# Side-chain replacements in a nanobody against a Streptomyces cobalamin-dependent protein

Target, the cobalamin-dependent protein or possibly one domain of it: MNDSVVIAVHPDHRATEPVGPVGTPAAAAGPVVLACVPGEQHSLALEALHAGLVELGLPTRMFGAAVPTEALTAAVRRLGPKAVLLWAQTRSTADLPLARHVADTRWGVKGARGHPAVLLGGPGWAGRPVRGMLRPPGLRDALGTLSALYDPLAPVTRS

Starting nanobody: QVQLQESGGGLVQAGGSLRLSCAASGTTFSENNMGWYRQAPGKERELVAGISLVGATKYADSVKSRFTISRDNAKNTVYLQMNSLKPEDTAVYYCAARHYLDSDRLYWGQGTQVTVSS

Co-folded model of the target and the binder:
């Protein structure tokens, strides 16, 4: 359970620190957290999603590839995110116990406890049981799902 | 086939209250963002209130603090509590649903009339 894996992800940062552009900080009382699961080194799709969320003006915090379990859990409690998207490119990295643990994380006081929506991004999760979690099949669906957490029911097409 | 059925509309005097309900079938309700729109004669349909699949809410400025949207996933139902009603709230109210996997499609109910008399 406590297997520590140190994985270099990008120059000048650690897997436990946010990387790239940060979304709108003033709304960070419930940001979207983006992370690759431990052992997952393919971060380019997550970086594209991050750029899309930033373009939409959504509050986001992106971690680098292969974020350690303990660091992710601590960040979720500290940040109180509206959603956590966990990227897994391959089935071998799709750590469902970690995803469940994040989904069960709570913060705040009794009667007002927060919890995140958990989204499972990437092909590694295909065919996995996802009860209580969401599995958007592509970038557009992920952006739409996350955007709706801040603006439910996207604008109606004008007639 | 997704089906949305509104109920609870009617005639009410200004200052009164109504509670609208919308029962959904043909979809996994907990995976849908839900909301209420309204359309007065000769006007465009406008968003009144939305509630995400995780319970986050948004309101039109014209109804903020007077209307409350809520959902009950066990009953596959979304509600709109409308308080302090004004004649300008008179409209047909439509339930709307969008599944997170079908972000291009918004499903509509048949609507329920709300009429607020002075």
């Amino acid at each position: 359970m406590n297997d520590s894996v140190v994985i270099a992800v990008h120059p000048d940062h650690r897997a436990t620190e946010p990387v790239g552009p940060v979304g709108t900080p003033a709304a960070a009382a419930g940001p979207v957290v983006l992370a690759c699961v431990p052992g997952e080194q393919h971060s380019l799709a997550l970086e594209a999603l991050h750029a899309g969320l930033v373009e939409l003006g959504l509050p986001t915090r992106m971690f680098g590839a292969a974020v350690p379990t303990e660091a992710l859990t601590a960040a979720v409690r500290r940040l109180g995110p509206k959603a956590v998207l966990l990227w897994a490119q391959t089935r071998s990295t799709a750590d469902l116990p970690l995803a469940r643990h994040v989904a069960d994380t709570r913060w705040g006081v009794k009667g007002a406890r927060g919890h995140p929506a958990v989204l499972l991004g990437g092909p590694g999760w295909a065919g996995r049981p996802v009860r209580g979690m969401l599995r958007p099949p592509g970038l557009r669906d992920a952006l739409g799902t996350l955007s709706a957490l801040y603006d439910p029911l996207a604008p109606v097409t004008r007639s | 086939q997704v089906q949305l059925q509104e109920s609870g509309g009617g005639l009410v005097q200004a200052g009164g209250s109504l509670r609208l309900s919308c029962a959904a079938s043909g979809t996994t309700f907990s995976e849908n963002n839900m909301g209420w729109y309204r359309q007065a004669p000769g006007k465009e349909r406008e968003l009144v209130a939305g509630i995400s699949l995780v319970g986050a809410t948004k309101y039109a400025d014209s109804v903020k603090s007077r209307f409350t949207i809520s959902r009950d996933n066990a009953k596959n139902t979304v509600y709109l509590q409308m308080n302090s009603l004004k004649p300008e709230d008179t409209a047909v109210y439509y339930c709307a649903a969008r599944h997170y996997l079908d972000s291009d499609r918004l499903y509509w109910g048949q609507g329920t009339q709300v009429t607020v008399s002075s």

The starting binder covers a target helix bearing Thr145 and Leu149, along with loops around Leu134 and Leu153. Numbering runs sequentially along each chain, not by an antibody scheme.

Every structure, and every gain or loss described here, is a computational estimate rather than a measurement. Each design makes replacements in the binder and is compared with the reference, the best design so far.

## 1. Tyr100Phe

Binder Tyr100, in CDR3, rests against target Leu134, Pro136 and Thr145 and hydrogen-bonds to the Arg135 backbone. The Tyr100Phe variant is dropped, with weaker predicted binding. No reliable pose emerges. Phenylalanine keeps the bulky ring without the hydroxyl that may have anchored it.

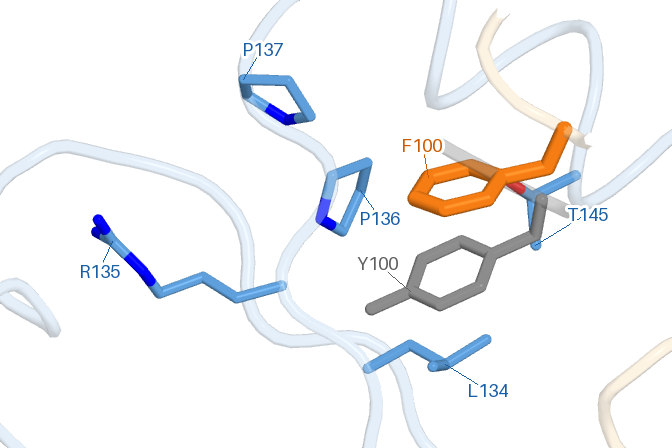
Tyr100Phe beside target Leu134, Arg135 and Thr145, with the old side chain gray, the new one orange and the target blue. Dashes in these pictures mark polar contacts in a single prediction; the text follows the consensus of the predictions, so the two can differ.

## 2. Gly35Arg and Tyr100Lys

Binder Gly35 grazes target Leu153, while Tyr100 lies against Leu134 and Pro136. With both replacements in place, the target is predicted to be engaged far worse than by the reference. The placement is uncertain, and either long cation could be a poor match for these nonpolar neighbours.

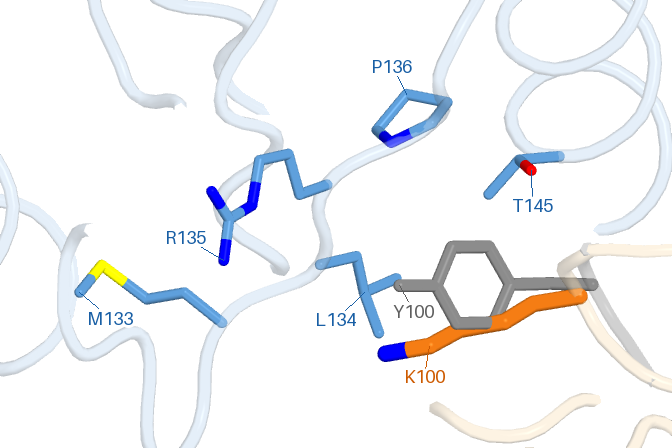
Tyr100Lys, overlaid on the earlier pose, near target Leu134, Pro136 and Thr145.

## 3. Ser52Asn and Leu106Phe

Binder Ser52, in CDR2, nestles against target Leu149 and Pro152; binder Leu106 skims Leu153 and Val156. As a result of this pair, predicted affinity falls sharply. No dependable pose is found. Both side chains grow, so crowding is plausible.

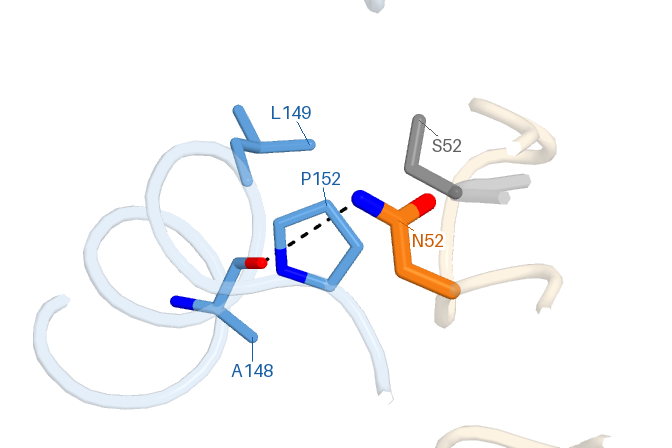
Ser52Asn with target Ala148, Leu149 and Pro152.

## 4. Ser52Thr and Asp104Ser

Binder Ser52 contacts target Leu149 and Pro152, and binder Asp104 forms a salt bridge with target Arg140. This variant is dropped, as it is expected to bind worse. Its docking is unresolved. Threonine keeps a hydroxyl but adds a methyl that may not fit, an effect inseparable here from removing the charge at 104.

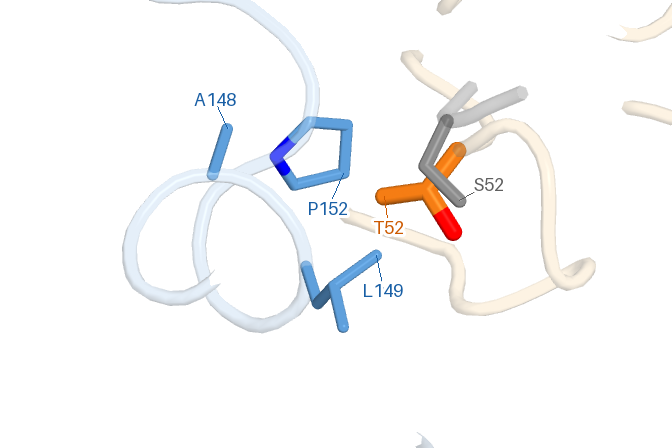
Ser52Thr near target Leu149 and Pro152.

## 5. Ser52Leu and Leu106Met

Binder Ser52 sits against target Leu149 and Pro152, with binder Leu106 at the fringe of Leu153 and Val156. With these replacements, modelled engagement is much poorer than the reference's. The binder has no clear position. Polar and nonpolar enlargements at 52 have now both accompanied losses, suggesting limited room, though none is tested alone.

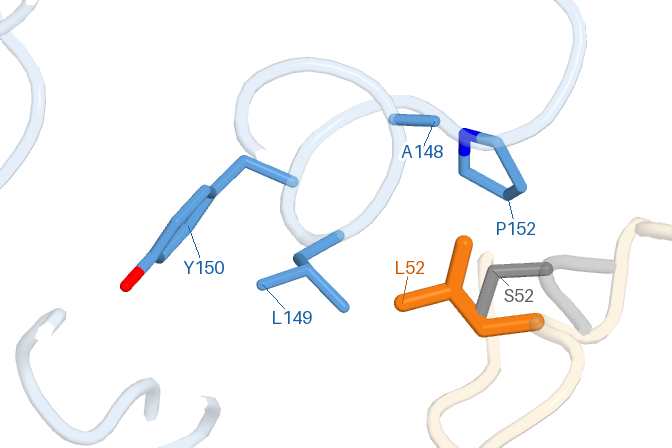
Ser52Leu beside target Leu149, Tyr150 and Pro152.

## 6. Leu53Asp and Leu106Glu

Binder Leu53 leans on target Leu134, and binder Leu106 brushes Leu153 and Val156. As a result of the two replacements, computed affinity drops steeply. No trustworthy complex forms. Carboxylates are costly to strip of water, and these nonpolar neighbours probably offer little in return.

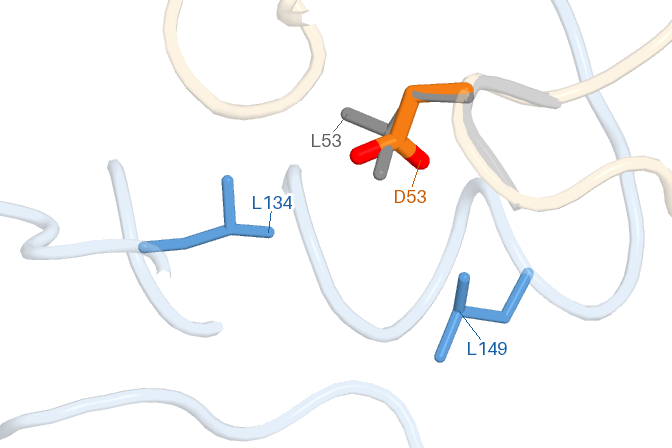
Leu53Asp, overlaid on the earlier pose, with target Leu134 and Leu149.

## 7. Arg98Met and Tyr100His

Binder Arg98 lies against target Leu153, and binder Tyr100 reaches the Arg135 backbone. The variant is dropped, with far weaker predicted binding. Its pose is indeterminate. Histidine may be too short to keep tyrosine's hydrogen bond, but losing the arginine could also matter.

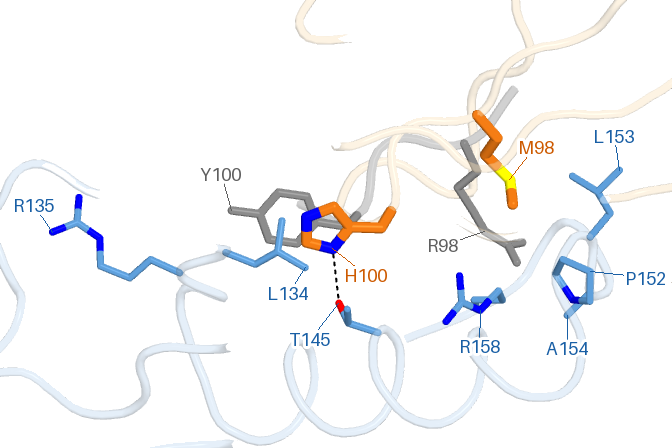
Tyr100His and Arg98Met near target Leu134, Arg135, Thr145 and Leu153.

## 8. Tyr100Ile

Binder Tyr100 spans target Leu134, Pro136 and Thr145 and bonds to the Arg135 backbone. With Tyr100Ile in place, the target is predicted to be engaged far better, and this design becomes the reference.

Ile100 keeps target Leu134 and Thr145 and adds Ala148 and Leu149 on the helix. Binder Glu31 now meets Leu134, while binder Asn33 touches Pro152 and hydrogen-bonds to the Ala148 backbone. Binder Leu53, Val54 and Lys58 lose their packing against target Leu134, Ala117 and Asp151, respectively.

Tyrosine's hydrogen bond is therefore dispensable. A compact, branched aliphatic group seems to fit between loop and helix better than a ring, letting neighbouring residues reseat.

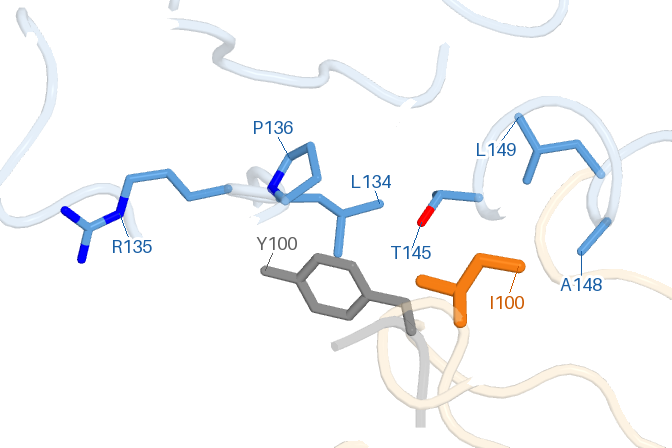
Tyr100Ile among target Leu134, Thr145, Ala148 and Leu149.

## 9. Arg98Leu

In the new reference, binder Arg98 only grazes target Leu153 and Ala154. As a result of Arg98Leu, predicted affinity decreases. Leu98 packs against target Leu153, but binder Asn33 loses its hold on that residue, so the new contact may merely displace a useful one.

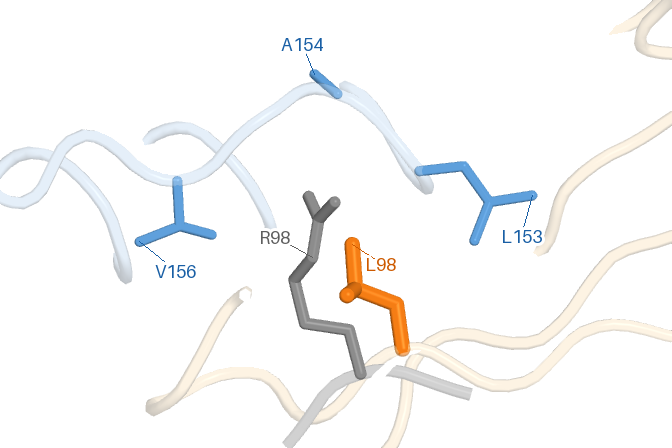
Arg98Leu beside target Leu153, Ala154 and Val156.

## 10. Ser52Pro

Binder Ser52 now hydrogen-bonds to the backbone of target Leu149 while still touching Leu149 and Pro152. The Ser52Pro variant is dropped, with much weaker binding expected. No convincing pose remains. Proline cannot donate a hydrogen bond and may distort CDR2, consistent with a position suited to a small donor.

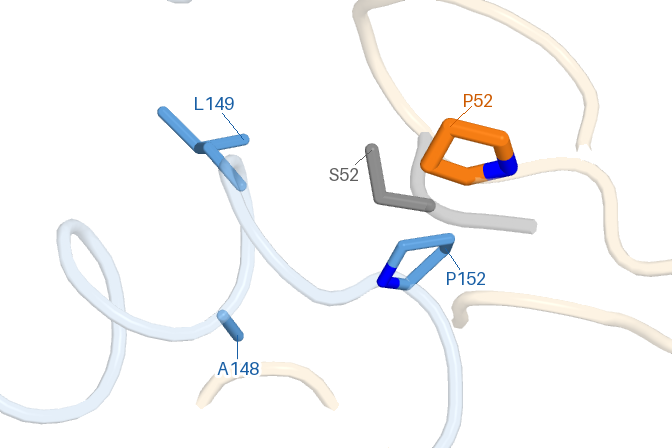
Ser52Pro with target Ala148, Leu149 and Pro152.

## 11. Val54Ile and Ala56Leu

Binder Val54 contacts target Lys82 and Leu149 and bonds to Lys82 through its backbone; binder Ala56 touches target Tyr150. With both replacements, modelled engagement is worse than the reference's. The pose shifts. Ile54 keeps the packing without the hydrogen bond, and Leu56 extends to target Thr24 and Ala29 alongside Tyr150. The added bulk may push CDR2 out of position.

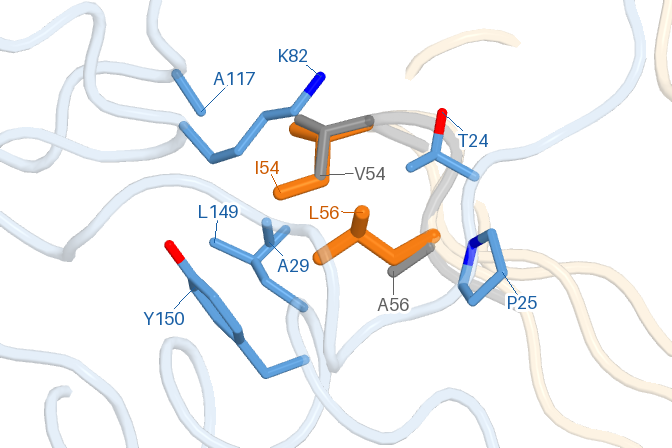
Ala56Leu and Val54Ile, with the old binder overlaid on the new pose, near target Ala29, Lys82, Leu149 and Tyr150.

## 12. Ser52Asp and Ile100Leu

Binder Ser52 bonds to the target's Leu149 backbone, and binder Ile100 fits among Leu134, Thr145, Ala148 and Leu149. As a result of this pair, computed affinity decreases.

The binder moves. Leu100 retains isoleucine's partners and adds a backbone hydrogen bond to target Thr145, while Asp52 trades serine's contacts for a salt bridge with target Lys82. Binder Val54 leaves Lys82 and Leu149 for His115 and Ala117. Binder Tyr37 bonds to the target's Leu153 backbone as binder Asn33 loses that residue. Disruption of CDR2 looks the likelier cause, though neither replacement is isolated.

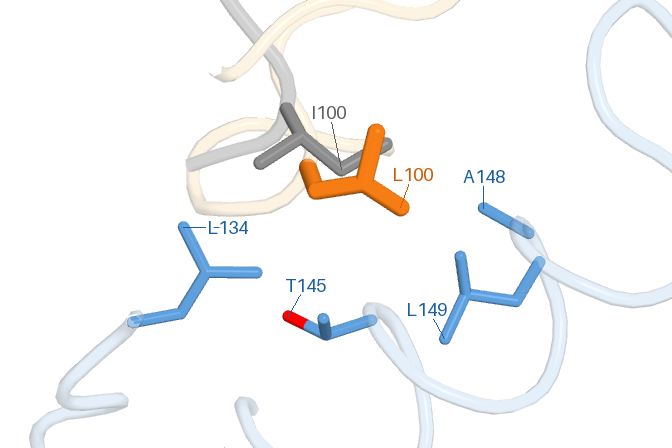
Ile100Leu among target Leu134, Thr145, Ala148 and Leu149.

## 13. Glu31Thr and Leu106Thr

Binder Glu31 rests on target Leu134, and binder Leu106 skims Leu153. The variant is dropped, being predicted to bind worse. Thr31 hardly reaches Leu134 and Thr106 makes no lasting contact, so shorter side chains probably leave these leucines less covered.

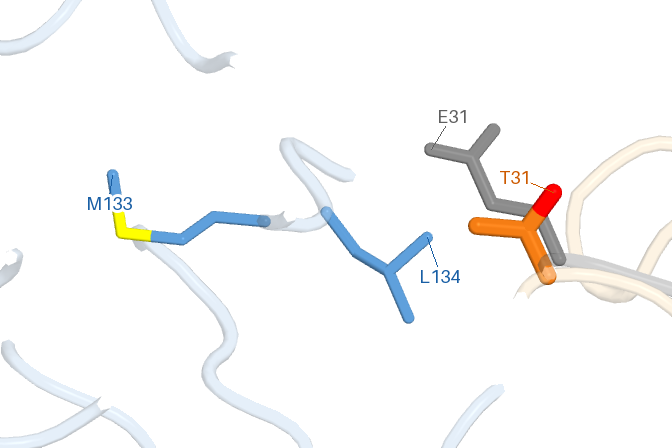
Glu31Thr near target Met133 and Leu134.

## 14. Ile51Met and Ala56Tyr

Binder Ile51 brushes target Pro152, and binder Ala56 meets Tyr150. With these replacements, the target is expected to be engaged less well. Met51 stays marginal. Tyr56 touches target Ala29, Lys82, Leu149 and Tyr150 and hydrogen-bonds to Tyr150 and the Gly30 backbone. Binder Asn33 again loses target Leu153, a possible cost, but the contacts do not clearly explain the decline.

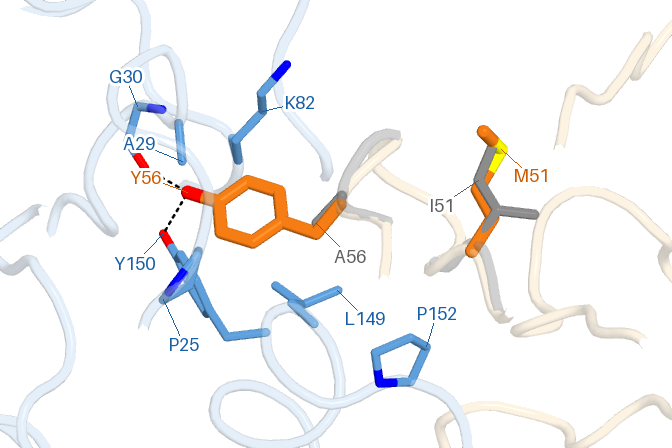
Ala56Tyr and Ile51Met, with the old binder overlaid on the new pose, near target Gly30, Lys82, Tyr150 and Pro152.

## 15. Ala56Pro and Asp104Thr

Binder Ala56 touches target Tyr150, and binder Asp104 now forms its salt bridge with target Arg158. As a result of this pair, predicted affinity increases, and the design becomes the reference. Pro56 contacts both target Lys82 and Tyr150, while Thr104 has no persistent partner. Proline may stiffen CDR2 and add packing with little bulk, though the gain cannot be assigned to either replacement alone.

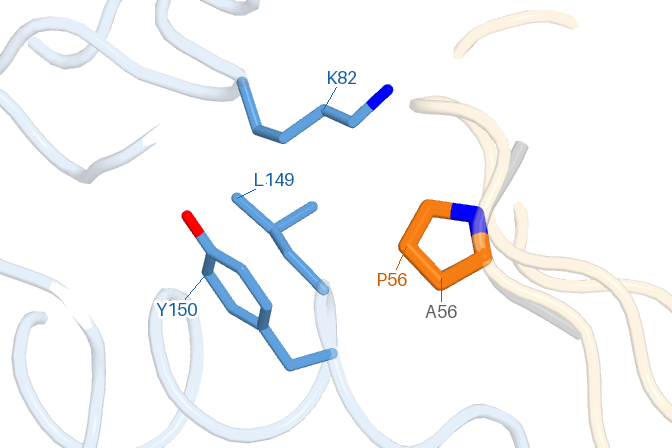
Ala56Pro beside target Lys82, Leu149 and Tyr150.

## 16. Ser103Tyr

Binder Ser103 lightly touches target Val156. The Ser103Tyr variant is dropped, with weaker modelled binding. Tyr103 hydrogen-bonds to target Asp141 and lies against Val156 and Arg158, and binder Arg98 gains packing with Leu153. These added contacts leave the loss unexplained.

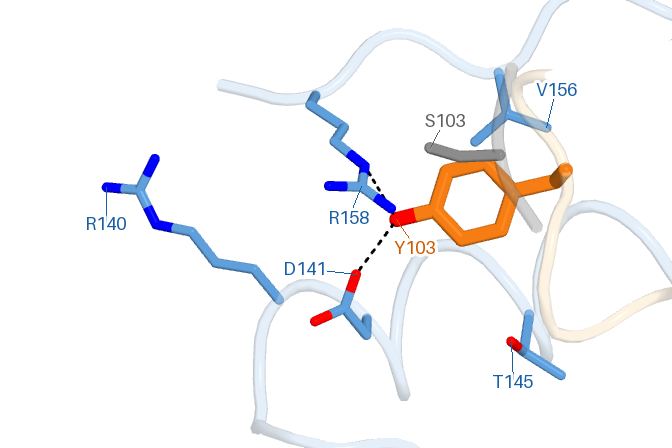
Ser103Tyr near target Asp141, Val156 and Arg158.

## 17. Gly35Ile and Leu53Phe

Binder Gly35 grazes target Leu153, and binder Leu53 now rests on Leu149. With both replacements, predicted engagement falls far below the reference's. No arrangement is modelled with confidence. Both residues are nonpolar but larger, so either could overfill its space.

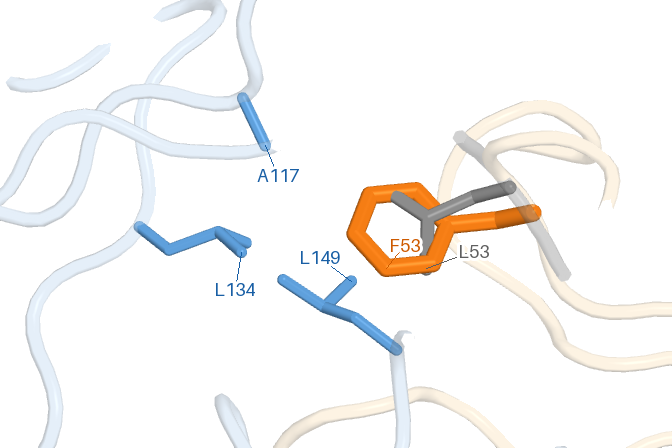
Leu53Phe with target Ala117, Leu134 and Leu149.

## 18. Ile51Leu and Val54Pro

Binder Ile51 skims target Pro152, while binder Val54 contacts Leu149 and Lys82, bonding to the latter through its backbone. As a result of this pair, computed affinity decreases greatly. The pose is left in doubt. Proline may bend the backbone away from target Lys82, although Leu51 could contribute.

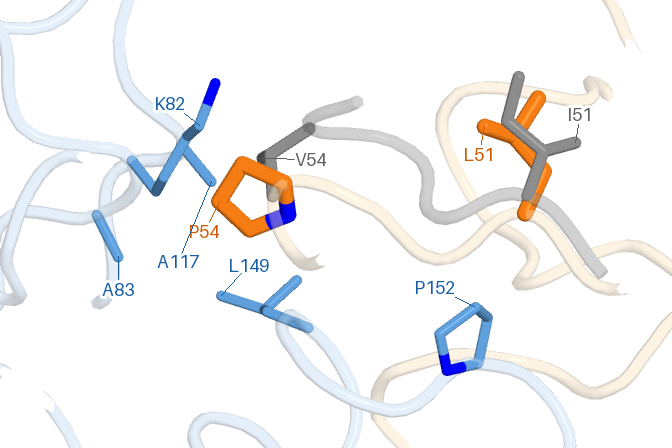
Val54Pro and Ile51Leu, overlaid on the earlier pose, near target Lys82, Leu149 and Pro152.

## The final design and what the target wants

Design 15 is the best overall, carrying Tyr100Ile, Ala56Pro and Asp104Thr. It is predicted to bind far better than the starting nanobody, with a confidently modelled interface.

Final sequence: QVQLQESGGGLVQAGGSLRLSCAASGTTFSENNMGWYRQAPGKERELVAGISLVGPTKYADSVKSRFTISRDNAKNTVYLQMNSLKPEDTAVYYCAARHILDSTRLYWGQGTQVTVSS

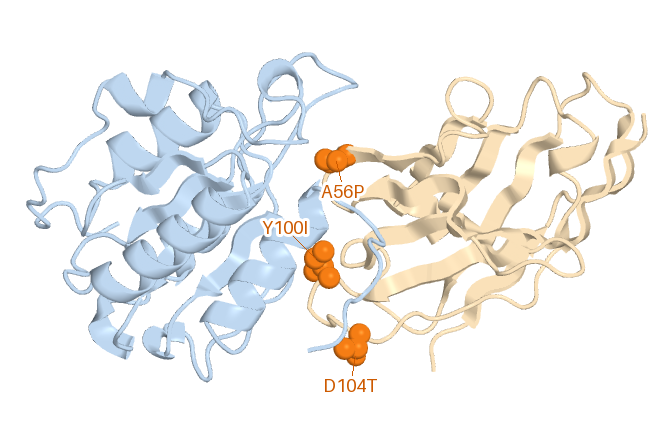
The final complex, with the target pale blue, the binder pale orange and side chains that differ from the start as orange spheres.

The predictions favor a compact aliphatic residue at binder position 100, between target Leu134 and the helix face of Thr145, Ala148 and Leu149. Isoleucine has the clearest support, and in the final model it also bonds to Thr145 through its backbone. Binder Leu101 and Glu31 help cover the Leu134 loop.

In CDR2, they favor a small hydrogen-bond donor, Ser52, against the target's Leu149 backbone. Moderately sized nonpolar Leu53 and Val54 cover Leu149, with Val54's backbone bonding to Lys82. Proline at 56, tested only with Thr104, fits against target Lys82 and Tyr150. Binder Asn33 bonds to the target's Ala148 backbone and covers Pro152 and Leu153, while binder Leu47 also meets Leu153 and Lys58 pairs with Asp151.

The predictions argue against enlarging binder positions 35 and 52, placing proline at 52 or 54, adding charge beside the target's leucines, and disturbing Asn33's contact with Leu153, though much of this evidence comes from paired replacements. Large side chains at 56 or 103 add contacts without a predicted gain, so close fit around the helix appears to matter more than a wider footprint.